The target was a carboxypeptidase-like regulatory domain-containing protein from Streptomyces, possibly a single domain of it, and the binder was a nanobody (VHH).

Target sequence: MGSGALRKSTEAEPQAAYASAEGAPAPVPATSGPSIDGQVRDAEGTGVDGATLTLISQTGRQLGRTVTRSDGWYSMPTPGSGSYVLTAAADGHQPRAATLEVGEEPLAYDVLLAGTSGPDDEDVSRAR

Starting nanobody: QVQLVESGGGSVQAGGSLRLSCAASGYTGSIYRMAWFRQAPGKGDERVAVIDIKTGSTNYADSVKGRFTISQDNAKNTVYLQMNSLKPEDTALYYCASQNRSGEFVTKYNWGQGTQVTVSS

Structure prediction before any mutation:
Amino acid sequence: MGSGALRKSTEAEPQAAYASAEGAPAPVPATSGPSIDGQVRDAEGTGVDGATLTLISQTGRQLGRTVTRSDGWYSMPTPGSGSYVLTAAADGHQPRAATLEVGEEPLAYDVLLAGTSGPDDEDVSRAR
Amino acid sequence: QVQLVESGGGSVQAGGSLRLSCAASGYTGSIYRMAWFRQAPGKGDERVAVIDIKTGSTNYADSVKGRFTISQDNAKNTVYLQMNSLKPEDTALYYCASQNRSGEFVTKYNWGQGTQVTVSS
Repeated sequence: MGSGALRKSTEAEPQAAYASAEGAPAPVPATSGPSIDGQVRDAEGTGVDGATLTLISQTGRQLGRTVTRSDGWYSMPTPGSGSYVLTAAADGHQPRAATLEVGEEPLAYDVLLAGTSGPDDEDVSRAR
Repeated sequence: QVQLVESGGGSVQAGGSLRLSCAASGYTGSIYRMAWFRQAPGKGDERVAVIDIKTGSTNYADSVKGRFTISQDNAKNTVYLQMNSLKPEDTALYYCASQNRSGEFVTKYNWGQGTQVTVSS
């Protein structure tokens, strides 16, 4: 077992996750599944109070919602193994979304929210 | 890799106290976060306490707030869960978790094997 068992690659999350399948199951929120846990942080690394996280099924159904408190911590129950979209939004920040593959164990996911004055290449000093 | 070994579980009457320990070994120098989870019979996992190793920031599940305290050793290789005023609903397998880096990307926790806590009325 080498020290390389943990990869520290900079690969980005996949951008295009598909879940256009139909036939969403009716009794979705079974709370006995593994959780998604983490912290919402701003660009300075500070926890974001009042960020809203929403868990969405592959068919677009909202499965759960939570709001961070001081220090930005959250815990989001899931109904079980599967693919989900987790969104995060807070005033003054650009919303984020990620597709998360949840297995049999709780999953760690921290969210970085950028400010709404993000890069606007065409409007800022012709810097193209 | 990190190995986590829990201890301190057992049986206790309601109102009693237990202290759980989680000793980390192996590649511990970059541990960013330590947490305690529990799984009660027929229920999903619940993160009961978490500590950010660098800042000391802690967070607790509402079900244990005021009764449980997570703390760390000066060496930062061991965390504790002090469990006071135990109730029968605190009966669960308690297990320790670590996370070695902070990041936006999804990461897996490193897990211990767990220690059983049983609270009888």

The site lay across several β-strands and adjoining loops of the target. It offered nonpolar surface at Trp73, Pro106, Leu107, Ala108 and Tyr109, bordered by charged residues including Asp37, Arg41, Asp71, Glu105 and Asp110. Numbering runs sequentially along each chain and follows no antibody scheme. All structures were predicted, and every effect was computed by comparing modelled interfaces, without experimental measurement. Each variant was made from, and compared with, the best design so far, called the template, which was initially the starting nanobody.

V50E replaced a CDR2 valine that packed against the target's Trp73. According to the prediction, the variant bound far worse than the template. It could not be placed on the target with confidence, so no new contacts could be assigned. A carboxylate is costly to strip of water, and was probably a poor substitute for a small hydrocarbon side chain beside an indole ring.

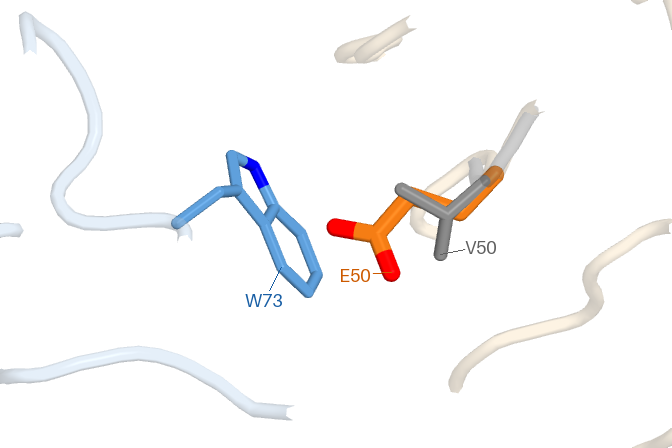
V50E overlaid on the template pose beside target Trp73, with the old side chain in gray, the new one in orange and target residues in blue. Only one of the repeated predictions is pictured each time, with dashes for its possible hydrogen bonds; some don't hold up in repeat predictions, and the text doesn't count them.

Y32A/S57P changed a CDR1 tyrosine that grazed the target's Gln39, Arg41 and Asp110, and a CDR2 serine that hydrogen-bonded to its Asp71 and Trp73. Predicted binding worsened sharply, and no reliable pose emerged. Proline lacks both a hydroxyl and a backbone NH, and alanine removes the aromatic ring, so either mutation could have been responsible.

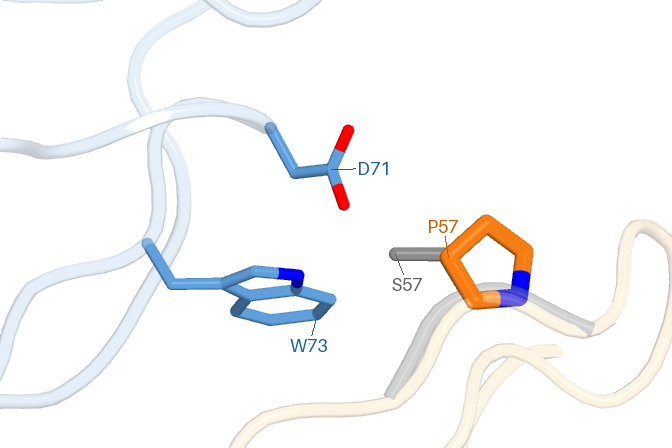
S57P overlaid on the template pose, with target Asp71 and Trp73.

R33D reversed the charge of a CDR1 arginine that packed on the target's Trp73 and formed a salt bridge with Asp110, while lying near the like-charged Arg41. Its modelled effect was to weaken binding greatly, leaving the binder's position uncertain. Any relief of repulsion from Arg41 was presumably outweighed by the loss of packing and by setting an acid near Asp110.

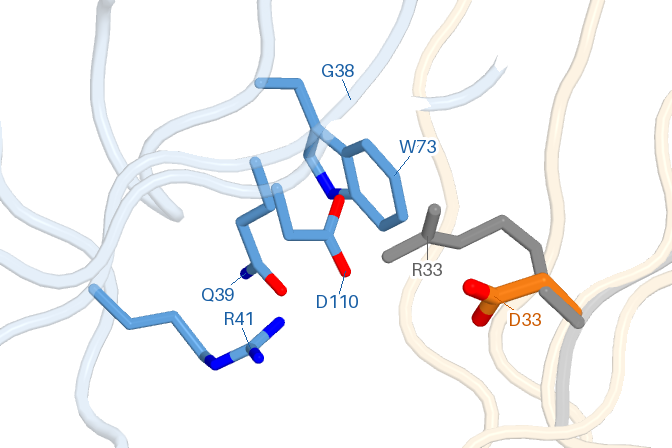
R33D overlaid on the template pose, with target Gln39, Arg41, Trp73 and Asp110.

Q99A/Y109G trimmed two CDR3 residues: Gln99, which rested on the target's Ala108, and the binder's Tyr109, which covered Pro106 and Ala108. Computed binding after these mutations was much reduced, with no dependable model of the complex. Small target side chains such as these likely need bulk from the binder to cover them, and glycine may also have loosened the loop. The two mutations were not tested separately.

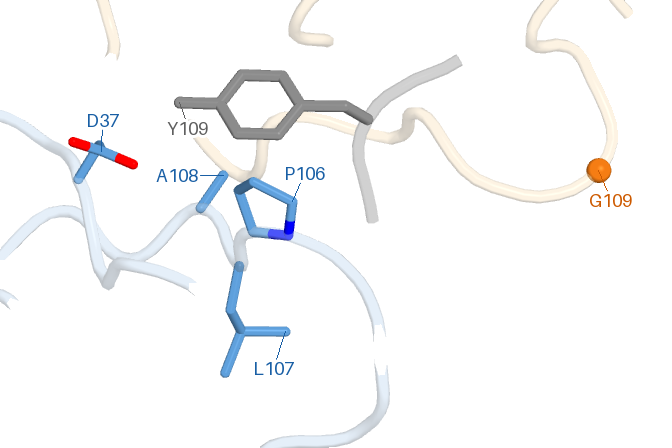
Y109G overlaid on the template pose, with target Asp37, Pro106, Leu107 and Ala108.

V50K/N59K put lysines at two CDR2 positions that both packed on the target's Trp73. The binder ended up with far poorer predicted binding and no well-defined pose. Although lysine can pair with an aromatic ring, two long, charged side chains may have crowded this one. Together with V50E, the result suggested that position 50 did not suit a charge of either sign, though N59K could have contributed.

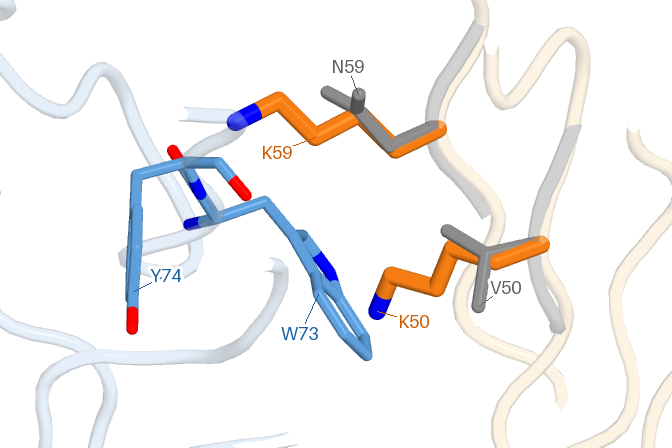
V50K/N59K overlaid on the template pose, with target Trp73 and Tyr74.

E104D shortened a CDR3 glutamate that formed a salt bridge with the target's Arg96. With this mutation introduced, the expected affinity fell steeply, and the docking became unreliable. Aspartate keeps the charge but has less reach, which might have broken the ion pair. That seemed an incomplete explanation for so large a loss.

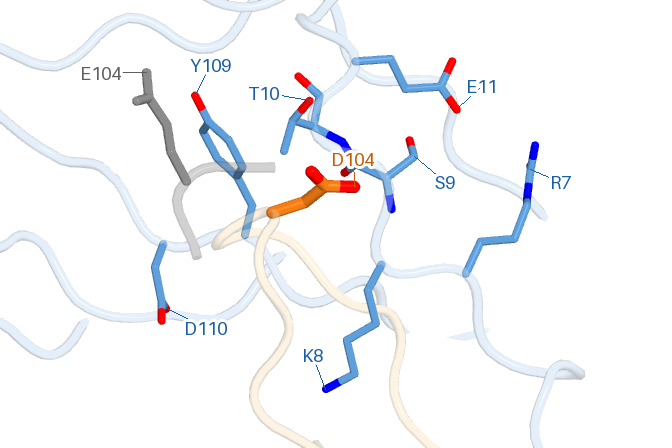
E104D overlaid on the template pose, with target Arg7 to Glu11, Tyr109 and Asp110.

R33K kept the positive charge at the binder position that contacted the target's Trp73 and Asp110. The prediction had this variant binding far worse than the template, without a trustworthy pose. Charge alone therefore appeared insufficient. Arginine's flat guanidinium group can lie against a ring while donating several hydrogen bonds, a combination that lysine's amine cannot reproduce.

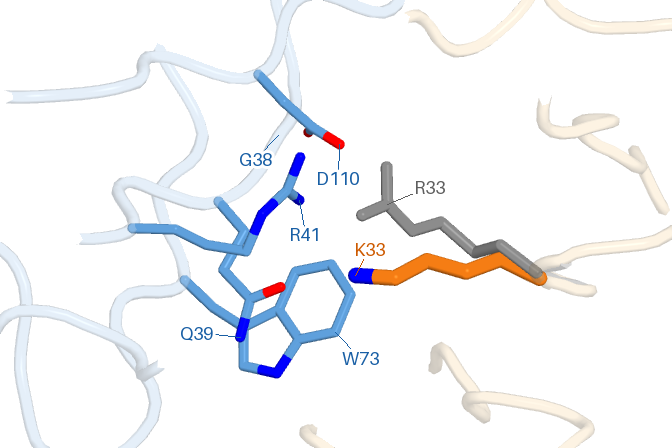
R33K overlaid on the template pose, with target Gln39, Arg41, Trp73 and Asp110.

F105W enlarged a CDR3 phenylalanine that only brushed the target's Ala108 and Tyr109. Modelled binding worsened greatly, and the complex had no convincing arrangement. Such light contacts did not explain the loss, although the larger indole may have disturbed the shape of CDR3.

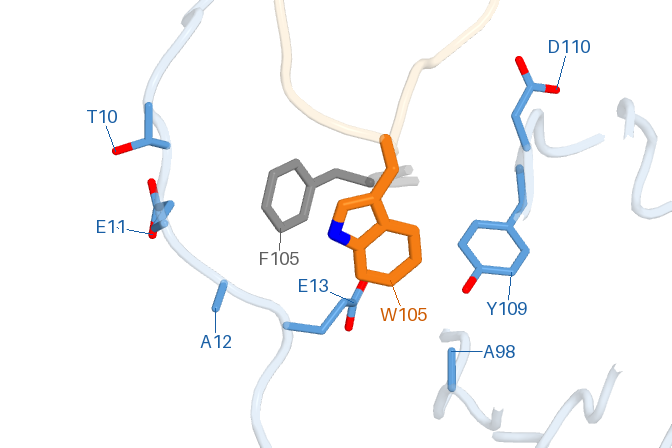
F105W overlaid on the template pose, with target Thr10 to Glu13, Ala98, Tyr109 and Asp110.

R33Y exchanged the arginine that lay against the target's Trp73 and paired with Asp110 for an uncharged aromatic residue. The computed effect was a large weakening of binding, again with no secure placement. Tyrosine could in principle stack on tryptophan but could not form the salt bridge. The three substitutions at this position together suggested a need for both the shape and the charge of arginine.

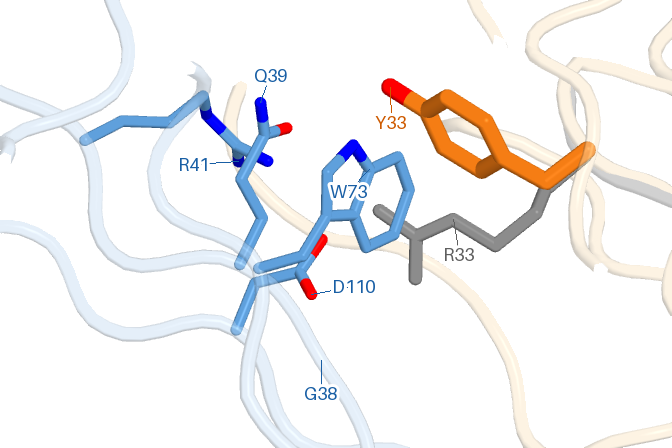
R33Y overlaid on the template pose, with target Gln39, Arg41, Trp73 and Asp110.

R33D/S57R combined the charge reversal near the target's Trp73 and Asp110 with replacement of the serine that bonded to Asp71 and Trp73. Predicted binding was heavily reduced, and the pose remained unresolved. R33D had done as much alone, so the variant showed only that an arginine at position 57 did not compensate for it.

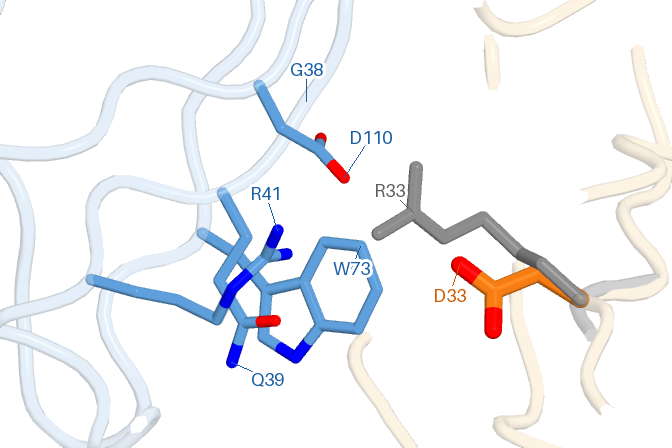
R33D from the R33D/S57R variant overlaid on the template pose, with target Gln39, Arg41, Trp73 and Asp110.

V106T introduced a hydroxyl into a CDR3 valine that packed on the target's Leu107 and Tyr109. The binder ended up with far better predicted binding, and this variant became the template. The pose shifted, but Thr106 packed on the same two residues. Threonine has nearly the size and branching of valine, so it could plausibly keep the fit while being more comfortable at a partly exposed position. No new hydrogen bond from it was seen, however, and its contacts did not account for the size of the gain.

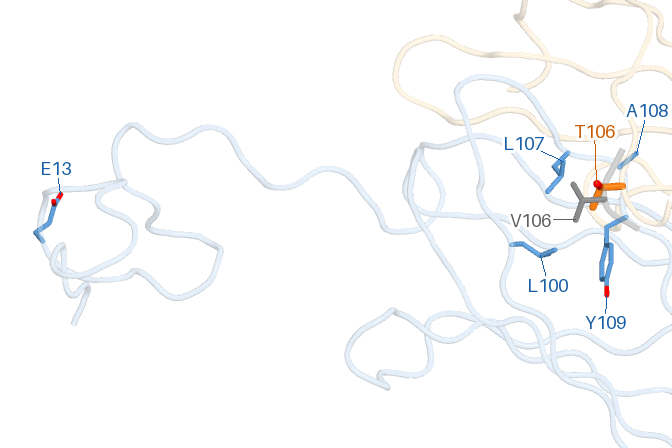
V106T with target Glu13, Leu100, Leu107, Ala108 and Tyr109.

D52E/S57R, made on the Thr106 template, altered two CDR2 residues: Asp52, in marginal contact with the target's Trp73, and Ser57, hydrogen-bonded to Asp71 and Trp73. With these mutations, the predicted affinity fell. The longer Glu52 reached the target's Arg41 to form a salt bridge, but Arg57 only skimmed Asp71. Elsewhere, the binder's Glu104 gained packing on Leu112, its Lys65 approached the like-charged Arg69, and its Tyr32 lost a hydrogen bond that it made to Asp110 in the template. The new ion pair apparently did not repay the lost bonds and added repulsion.

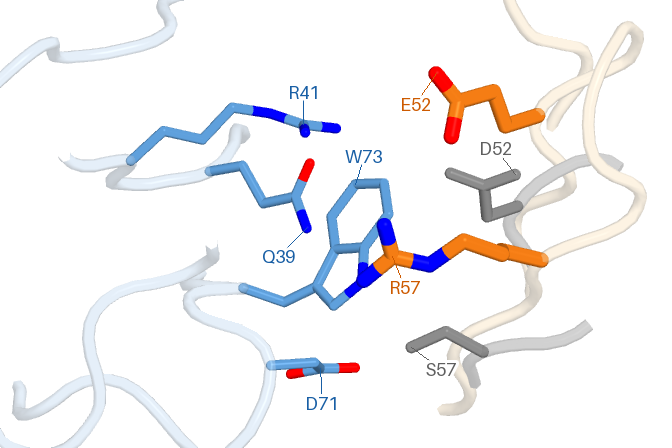
D52E/S57R with target Gln39, Arg41, Asp71 and Trp73.

M34I/S57R paired the same replacement of Ser57, and thus of its bonds to the target's Asp71 and Trp73, with a mutation of a CDR1 methionine that made no consistent target contact. According to the model, the variant bound worse than the template. In a shifted pose, Arg57 packed on Asp71 and formed a salt bridge with it, while Ile34 stayed out of the interface. The binder's Glu104 gained a salt bridge with Arg96, and its Tyr32 lost the bond to Asp110. Added charge pairs again seemed not to offset the hydrogen bonds given up.

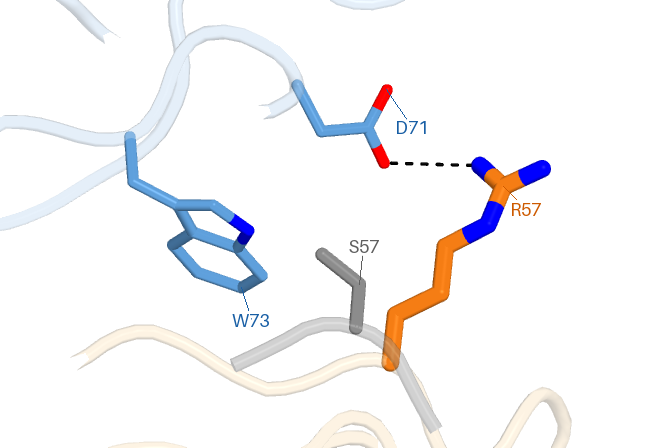
S57R from the M34I/S57R variant, with target Asp71 and Trp73.

S57R was then made alone, removing the serine hydroxyl from beside the target's Asp71 and Trp73. Computed binding worsened markedly. The pose moved, and Arg57 lay against Asp71 in a salt bridge, with no bond to Trp73. In this background, a short residue linking both target residues was probably worth more than a flexible ion pair with one. The loss exceeded those of the two preceding variants, suggesting that D52E and M34I had each softened it.

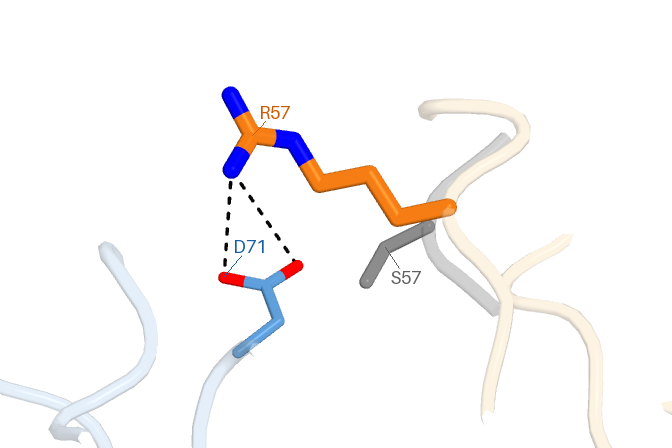
S57R with target Asp71, with the old binder overlaid on the new pose.

S57R/N100P joined that mutation of the serine bonded to the target's Asp71 and Trp73 with a proline in place of Asn100, a CDR3 residue without lasting target contact. The predicted effect was to strengthen binding, and the variant became the template. The pose shifted, Arg57 formed a salt bridge with Asp71, and the binder's Tyr32 lost its bond to Asp110. Pro100 made no stable contact either, yet comparison with S57R alone attributed the reversal to it. Proline restricts the backbone and may have held CDR3 in a favorable shape, although the contacts could not confirm this. N100P was not tested with Ser57, so whether the arginine helped remained unknown.

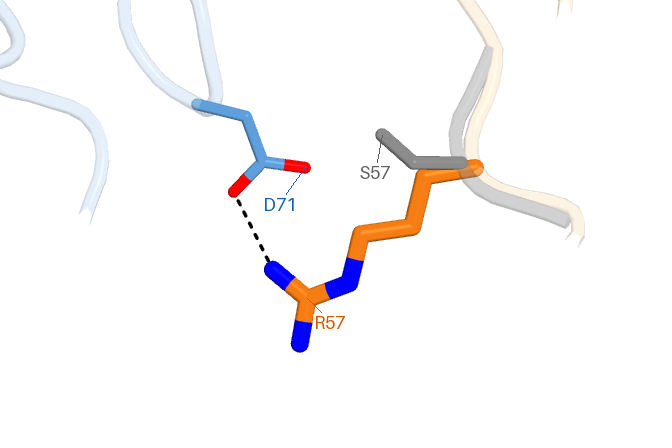
S57R from the S57R/N100P variant, with target Asp71 and the old binder overlaid on the new pose.

The best design overall was S57R/N100P/V106T, which had a confidently modelled interface and was predicted to bind far better than the starting nanobody.

Final sequence: QVQLVESGGGSVQAGGSLRLSCAASGYTGSIYRMAWFRQAPGKGDERVAVIDIKTGRTNYADSVKGRFTISQDNAKNTVYLQMNSLKPEDTALYYCASQPRSGEFTTKYNWGQGTQVTVSS

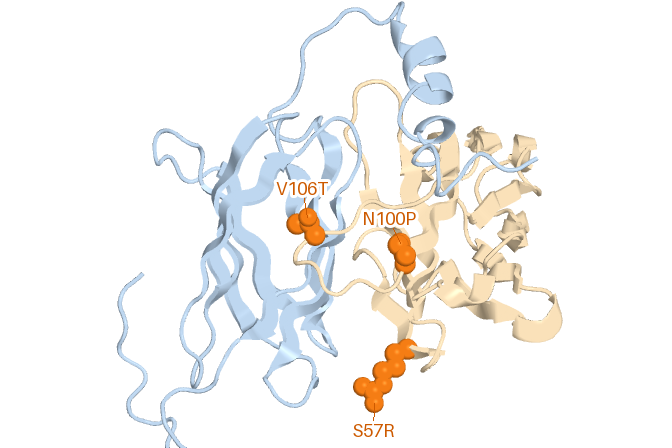
The final complex, with the target in pale blue, the binder in pale orange and the side chains that differ from the start as orange spheres.

Overall, the predictions favored a binder that covered two patches of the target. Around the target's Trp73, they favored the small, nonpolar Val50, the neutral Asn59 and especially Arg33, which in the final model also bonded to Gln39 and paired with Asp110. Along the target's Pro106 to Tyr109, they favored close CDR3 packing from Gln99, Phe105, a small branched but polar Thr106 and the binder's Tyr109, with Thr107 bonded backbone to backbone with Ala108. Framework residues, none of them varied, completed the modelled interface: Phe37, Asp45 and Trp111 packed on the target's Pro106, Arg47 contacted Asp37 and Tyr74, and Asp62 paired with Arg69.

At binder position 57, the predictions favored a hydrogen-bonding serine, and arginine appeared in an improved design only alongside Pro100. They disfavored charge at position 50, every tested replacement of Arg33, a shorter acid at 104, a larger ring at 105, and the paired mutations Y32A/S57P and Q99A/Y109G. New salt bridges did not by themselves signal better predicted binding, and the gains instead traced to a subtle change of polarity and a probable backbone constraint, both in CDR3.